Scientist: What surface of the target does this binder cover?

Colleague: It covers a patch of the penicillinase repressor from Micrococcaceae where helices lie beside strands, offering both side chains to pack against and backbone to hydrogen-bond with. The binder is a helical miniprotein of 70 residues. All structures here are predicted, and every effect rests on a computed interface score rather than a measurement.

Scientist: The target sequence is: MSGVQPPGRVTAGSSGKDPSMSTTTAQEAALPFEPGEAPQVGTLERRVLDVLWKTKQAHTTRSVLEVLTSGAAPHPAYTTVATVLGHLVDKQLATRELIGQVWSYTAALSGCEFSAAHMVRALGETNDRRRCLASFATSLDPADRAYLKSLL

The binder starts as: MKNYSKKQAKKIYRFIKFYSEHVLPPEGEAPRVAESLLEDVENGNAAEAIERFAEFTGDDLALKELLSKL

The two are predicted to dock like this:
Amino acid sequence: MSGVQPPGRVTAGSSGKDPSMSTTTAQEAALPFEPGEAPQVGTLERRVLDVLWKTKQAHTTRSVLEVLTSGAAPHPAYTTVATVLGHLVDKQLATRELIGQVWSYTAALSGCEFSAAHMVRALGETNDRRRCLASFATSLDPADRAYLKSLL
Amino acid sequence: MKNYSKKQAKKIYRFIKFYSEHVLPPEGEAPRVAESLLEDVENGNAAEAIERFAEFTGDDLALKELLSKL
Repeated sequence: MSGVQPPGRVTAGSSGKDPSMSTTTAQEAALPFEPGEAPQVGTLERRVLDVLWKTKQAHTTRSVLEVLTSGAAPHPAYTTVATVLGHLVDKQLATRELIGQVWSYTAALSGCEFSAAHMVRALGETNDRRRCLASFATSLDPADRAYLKSLL
Repeated sequence: MKNYSKKQAKKIYRFIKFYSEHVLPPEGEAPRVAESLLEDVENGNAAEAIERFAEFTGDDLALKELLSKL
């Protein structure tokens, strides 16, 4: 039990922080799945997710296709992009809402949240968690390892 | 101009149906418009259906893909 109410970030003169800002509740919204259960994605699904993450705006099938076509060859067909977006919604990796007269899609979680969930999944798939964690820690760049250590 | 063969009309039908099911919402006027477009194709008016599809959706990339398969 951490008493997640951080010590009242009072606005002491020029502190610039007040308690309401320290409760960024919208960002801690639960992942649509348990981190160890992050769904796998295929190559094209990943390319589409990358589009959704890059611009942080809602995308239609048309706008995703436009981005994928701008220099990548071969580019996917329109119908393929539409199908993939539907699969991402089914996997809870994207959400959609009606904007105008067509579905618009946004990523359900950030790229960082996705990567972290898959790290947890990979750890859950091993039979030897301690050895896996030791190997992971040894493989980190020194700066990343120091940063991770500082969070623990 | 209604210059589409029976085989091309089937492709037009399938594409418009796909679009209605995956891109357009299941509520509002979209289902009715899609049904009307599909009826036009079934009645031999595929060219008109394509024009109305383009006007209703404004989706130039969808139109490009549809036409590229004909």

What happens with phenylalanine 18 to leucine and aspartate 60 to glutamate in the binder?

Colleague: Binder Phe18, in helix 1, rests against target Thr79 and Ala82, while Asp60, in binder helix 4, forms a salt bridge with target Arg62. Computed binding goes down sharply against the reference, meaning the best design so far, here the starting one. No reliable pose emerges. Leucine may cover the target helix less well than a ring, but either substitution could be responsible.

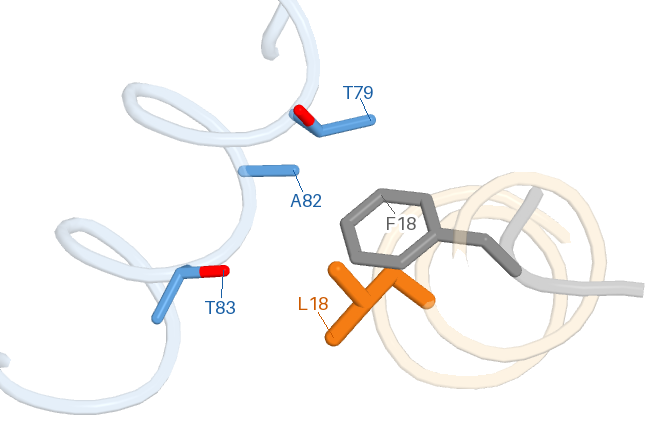
Phenylalanine 18 to leucine near target Thr79, Ala82 and Thr83, with the old side chain gray, the new one orange and target residues blue. The close-ups each come from a single predicted structure, whose polar contacts are dashed; the text goes by what most predictions agree on, which may be fewer bonds.

Scientist: And leucine 24 to phenylalanine with aspartate 60 to proline?

Colleague: The binder's loop residue Leu24 only grazes target Gln101, Val102 and Trp103, and its Asp60 pairs with target Arg62. This design is far inferior by the score, with no dependable placement. Extra bulk in the loop or the lost charge might explain it.

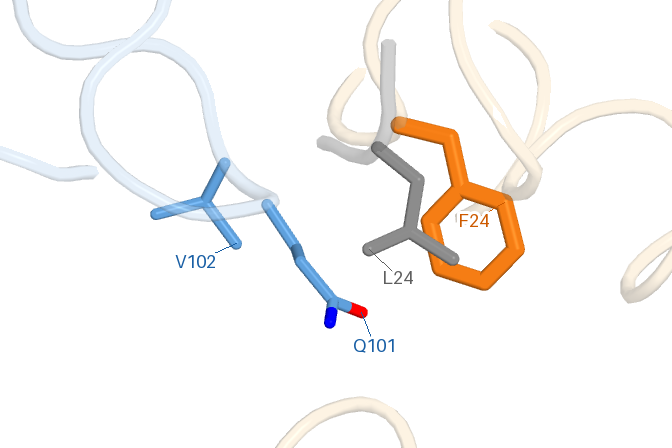
Leucine 24 to phenylalanine beside target Gln101 and Val102.

Scientist: What about glutamate 35 to lysine and lysine 69 to arginine?

Colleague: Neither binder residue, in helices 2 and 4 respectively, keeps steady contact with the target. The design outperforms in silico and becomes the reference, carrying both substitutions forward. Binder Arg69 now hydrogen-bonds to target Thr79, although binder Glu65 loses its bond to that residue's backbone. Arginine's reach and multiple donors probably help, but Lys35, still outside the interface, may contribute from within the binder.

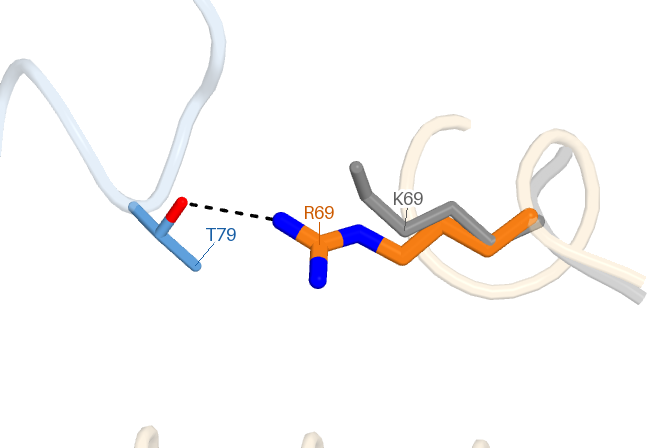
Lysine 69 to arginine beside target Thr79.

Scientist: How does phenylalanine 15 to threonine fare with aspartate 59 to glutamate?

Colleague: In binder helix 1, Phe15 leans on target Thr79. The binder's loop residue Asp59 lies against target Arg62 and Tyr78, hydrogen-bonding to the tyrosine. Computed binding goes down steeply, and the pose is uncertain. Threonine offers less surface, and the longer acid may misplace that hydrogen bond.

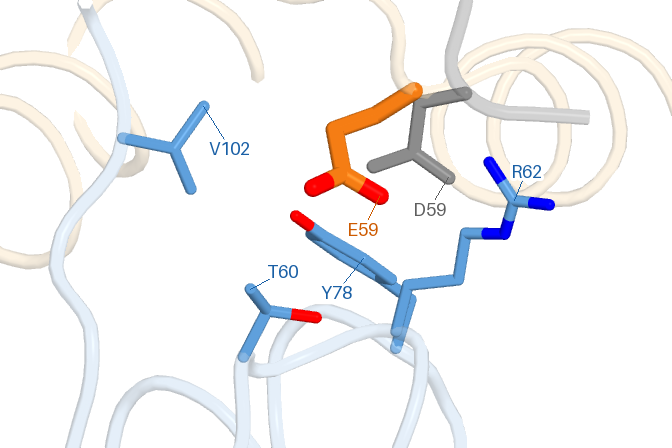
Aspartate 59 to glutamate among target Thr60, Arg62, Tyr78 and Val102.

Scientist: And phenylalanine 15 to methionine with leucine 24 to isoleucine?

Colleague: Binder Phe15 meets target Thr79, while binder Leu24 skims the target around Val102. The design underperforms badly in silico and cannot be placed reliably. Both replacements are hydrophobic, so shape seems to matter at one position or both.

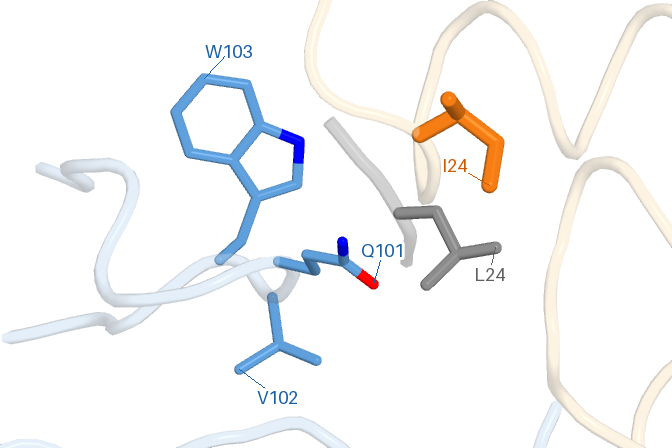
Leucine 24 to isoleucine near target Gln101, Val102 and Trp103.

Scientist: What of proline 26 to methionine with aspartate 59 to glutamate?

Colleague: Both are in binder loops, Pro26 against target Trp103 and Asp59 against target Arg62 and Tyr78. The result is far inferior by the score, without a trustworthy pose. Glutamate 59 is again a suspect, though losing proline could also loosen its loop.

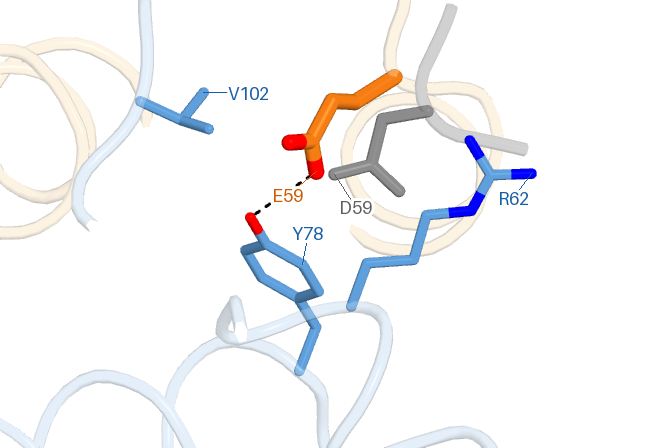
Aspartate 59 to glutamate near target Arg62, Tyr78 and Val102.

Scientist: What comes of valine 23 to proline and leucine 61 to alanine?

Colleague: Val23, in binder helix 1, touches target Val102 and shares a backbone hydrogen bond with target Trp103. Leu61, in binder helix 4, spans target Arg62, Leu65, Glu66 and Tyr78. Computed binding goes down heavily, leaving the placement unclear. Proline may distort the bonded backbone, while alanine probably gives up much of leucine's packing.

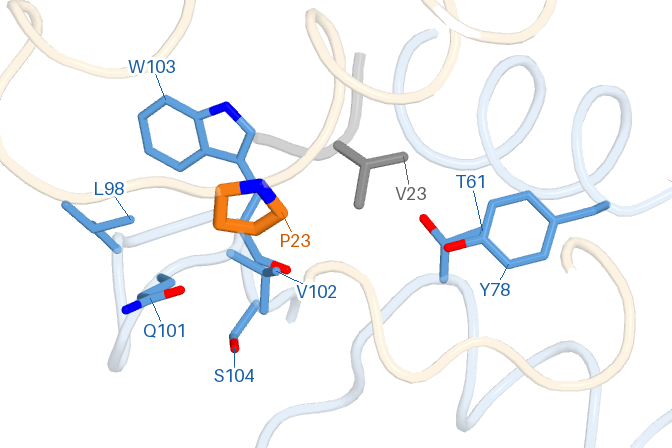
Valine 23 to proline, laid onto the reference pose, near target Tyr78, Val102 and Trp103.

Scientist: And aspartate 59 to asparagine with glutamate 65 to lysine?

Colleague: Both binder acids hydrogen-bond to target Tyr78, with Glu65 reaching its backbone from helix 4 and also touching target Ala77. The design greatly underperforms in silico, and no convincing complex appears. Lysine cannot accept a backbone hydrogen bond, and neutralizing position 59 may weaken attraction to target Arg62.

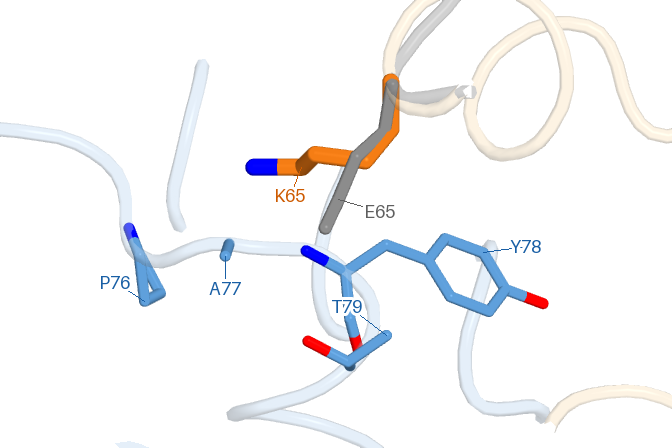
Glutamate 65 to lysine, laid onto the reference pose, near target Ala77, Tyr78 and Thr79.

Scientist: How about aspartate 60 to phenylalanine and arginine 69 to tryptophan?

Colleague: These replace the binder's salt bridge to target Arg62 and its hydrogen bond to target Thr79. The design is inferior by the score. Each ring settles against the old partner, the backbone of binder Gly58 bonds to target Arg62, and binder Glu65 bonds to the side chain and backbone of target Thr79. These gains apparently fall short of replacing the original polar contacts.

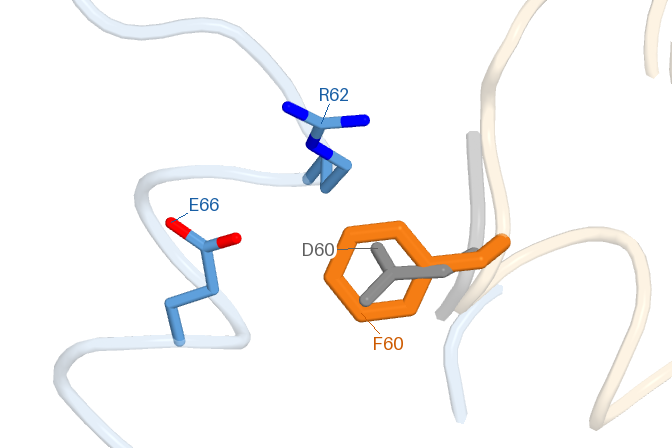
Aspartate 60 to phenylalanine beside target Arg62 and Glu66.

Scientist: And aspartate 59 to arginine with glutamate 65 to valine?

Colleague: These are again the binder acids that hold target Tyr78. Computed binding goes down a long way, with no reliable pose. A positive charge may repel target Arg62, and valine's side chain cannot hydrogen-bond.

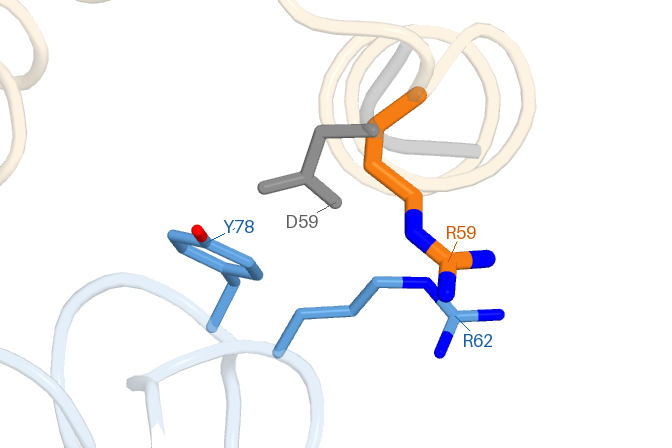
Aspartate 59 to arginine, laid onto the reference pose, near target Arg62 and Tyr78.

Scientist: What about phenylalanine 56 to leucine with aspartate 60 to proline?

Colleague: Phe56, in binder helix 3, lies against target Gln101, and binder Asp60 pairs with target Arg62. This design is far inferior by the score. The leucine hardly reaches the glutamine, and the proline touches the arginine without a salt bridge. Either weakened contact could account for the loss.

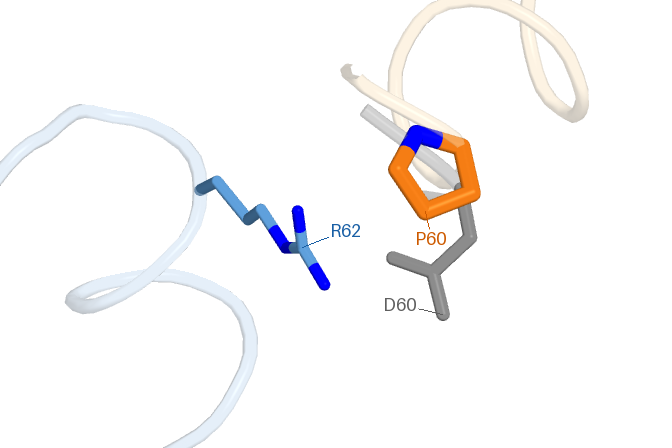
Aspartate 60 to proline beside target Arg62.

Scientist: And histidine 22 to asparagine with proline 25 to alanine?

Colleague: His22, in binder helix 1, brushes target Ala82, Trp103 and Tyr105, while the binder's loop residue Pro25 rests on target Leu98 and Gln101. Computed binding goes up greatly, and both substitutions pass into the new reference.

Binder Ala25 keeps that packing and adds a backbone-to-backbone hydrogen bond with target Gln101, and binder Pro26 now reaches target Leu98. Unlike proline, alanine has an amide hydrogen to donate and a freer backbone, which plausibly lets the loop fit more closely. Binder Asn22 only skims target Trp103 and Tyr105, but its share cannot be separated out.

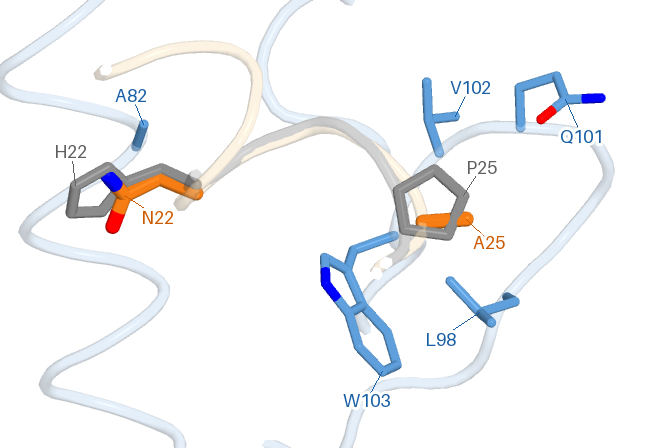
Proline 25 to alanine and histidine 22 to asparagine, with target Ala82, Leu98, Gln101 and Trp103.

Scientist: What happens with phenylalanine 56 to glutamine and alanine 62 to isoleucine?

Colleague: Binder Phe56 covers target Gln101, and Ala62, in binder helix 4, sits against target Tyr78. The design underperforms severely in silico. The new glutamine scarcely meets its partner. The isoleucine still touches the tyrosine, but binder Asp59 stops packing there, and binder Leu61 leaves target Leu65 and Glu66. Extra bulk may wedge the surfaces apart, despite a new salt bridge to target Arg62 and a hydrogen bond to the backbone of target Thr79.

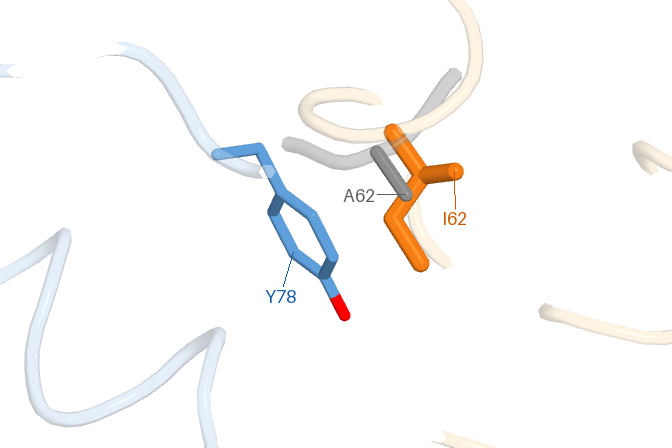
Alanine 62 to isoleucine beside target Tyr78.

Scientist: And phenylalanine 18 to leucine with phenylalanine 56 to glutamine?

Colleague: The first binder ring covers target Thr79 and Ala82, the second target Gln101. Computed binding goes down sharply, and the placement is doubtful. Losing broad aromatic faces is a likely cause, though neither substitution appears alone.

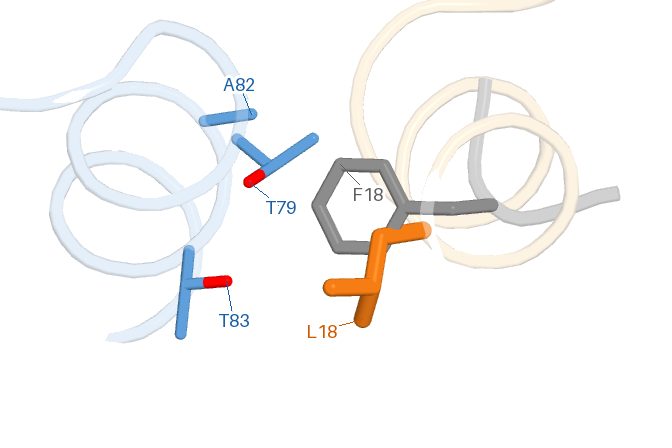
Phenylalanine 18 to leucine near target Thr79, Ala82 and Thr83.

Scientist: What of proline 31 to glycine and leucine 67 to lysine?

Colleague: They lie in binder helices 2 and 4, without lasting target contact. Computed binding is essentially unchanged, so neither is kept. The new residues also stay clear of the target. Binder Glu29 and Ala30 gain hydrogen bonds to target Gln101, and the contacts don't explain why that brings no benefit.

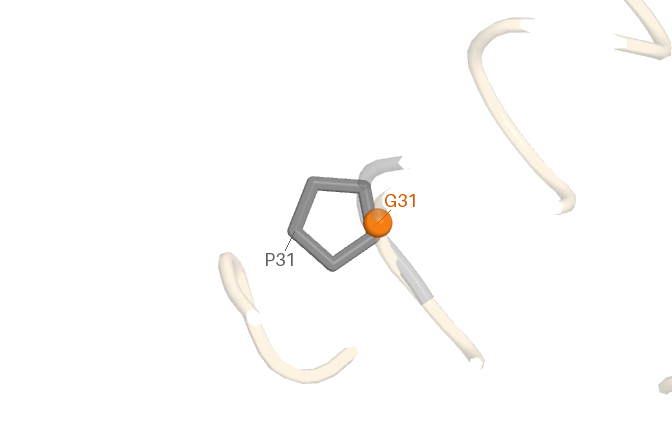
Proline 31 to glycine, with no target residue close enough to draw.

Scientist: How about phenylalanine 18 to valine and proline 26 to valine?

Colleague: Binder Phe18 meets target Thr79 and Ala82, and binder Pro26 meets target Leu98 and Trp103. The design is far inferior by the score and lacks a credible pose. Valine may be too short to replace the aromatic ring, or fail to brace the loop as proline does.

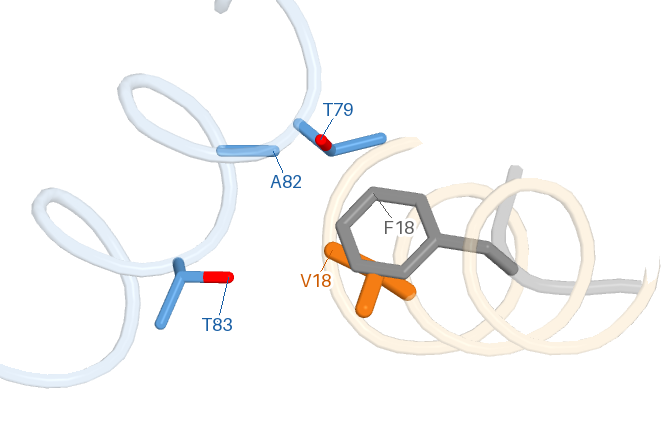
Phenylalanine 18 to valine near target Thr79, Ala82 and Thr83.

Scientist: And phenylalanine 15 to tyrosine with glutamate 65 to glutamine?

Colleague: Binder Phe15 touches target Thr79, and binder Glu65 bonds to the backbone of target Tyr78. Computed binding goes down steeply, with the pose unresolved. Although both substitutions are conservative, the added hydroxyl may not fit, or the neutral amide may be a poorer acceptor than the acid.

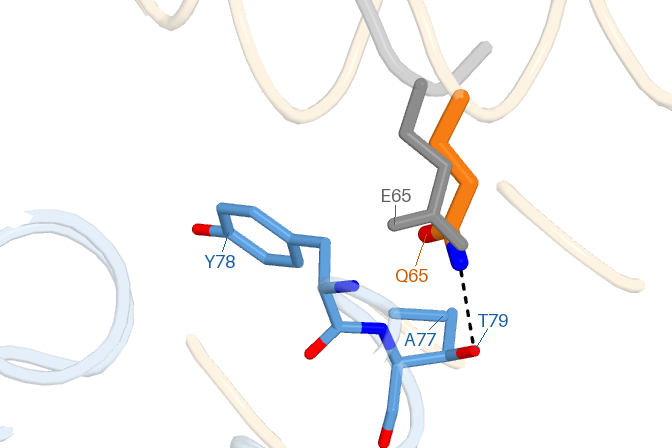
Glutamate 65 to glutamine near target Ala77, Tyr78 and Thr79.

Scientist: What about alanine 62 to isoleucine with arginine 69 to lysine?

Colleague: Binder Ala62 abuts target Tyr78, and binder Arg69 bonds to target Thr79. The design underperforms by a wide margin in silico. The isoleucine keeps contact, but the lysine only grazes the threonine. Binder Tyr19 loses target Tyr78 and binder Leu61 loses target Glu66, although new contacts form with target Arg62, Thr79 and Leu98. Crowding again seems plausible, alongside the lost arginine bond.

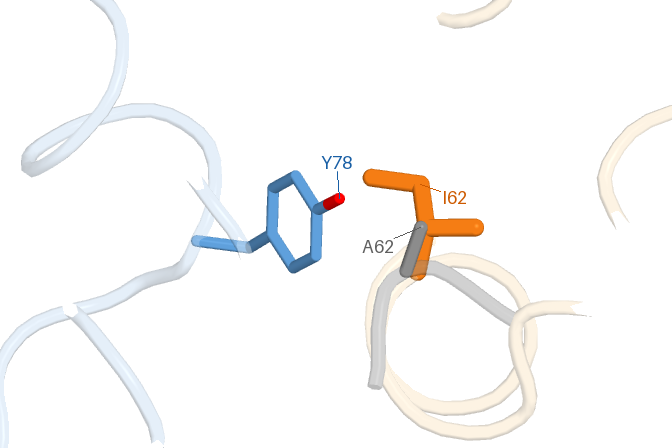
Alanine 62 to isoleucine beside target Tyr78.

Scientist: And valine 23 to alanine with aspartate 60 to phenylalanine?

Colleague: Binder Val23 touches target Val102 and bonds to the backbone of target Trp103, while binder Asp60 pairs with target Arg62. Computed binding goes down greatly, with no dependable placement. An earlier design with phenylalanine 60 keeps its pose, which casts suspicion on the smaller side chain at 23, though the designs differ elsewhere too.

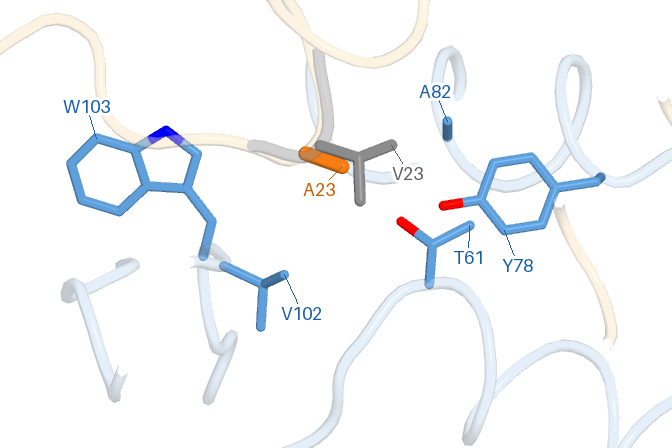
Valine 23 to alanine among target Tyr78, Val102 and Trp103.

Scientist: Which design is best overall?

Colleague: The one combining histidine 22 to asparagine, proline 25 to alanine, glutamate 35 to lysine and lysine 69 to arginine. It is far superior to the start by the score, and its interface is predicted with confidence.

Its sequence is: MKNYSKKQAKKIYRFIKFYSENVLAPEGEAPRVAKSLLEDVENGNAAEAIERFAEFTGDDLALKELLSRL

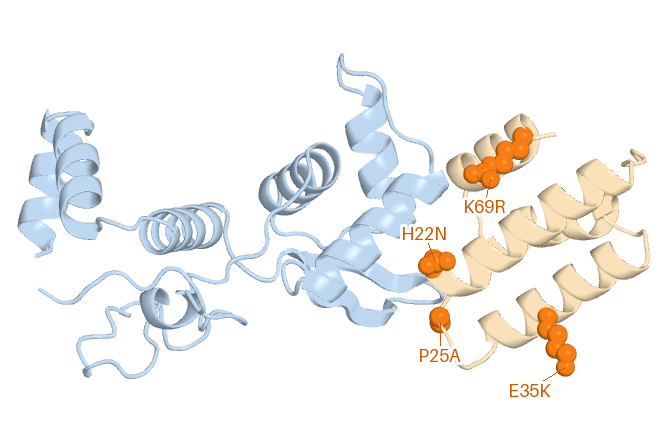
The final complex, target pale blue and binder pale orange, with side chains that differ from the start as orange spheres.

Scientist: So what does this target want from a binder?

Colleague: Around target Tyr78, the predictions favor close packing from binder Tyr19, Leu61 and a small Ala62, with hydrogen bonds from the binder acids Asp59 and Glu65. They favor binder Asp60 opposite target Arg62, and the binder's Phe15 and Phe18 rings plus its Arg69 donor at target Thr79.

Along the target's strands and their loop, they favor backbone hydrogen bonds from binder Val23 and Ala25, supported by packing from binder Pro26 and Phe56. They argue against proline at binder position 23 or 25, bulk at 62, smaller replacements for the contacting rings, and altering the interface acids, even conservatively. Because the substitutions come in pairs, each single-position preference remains an inference.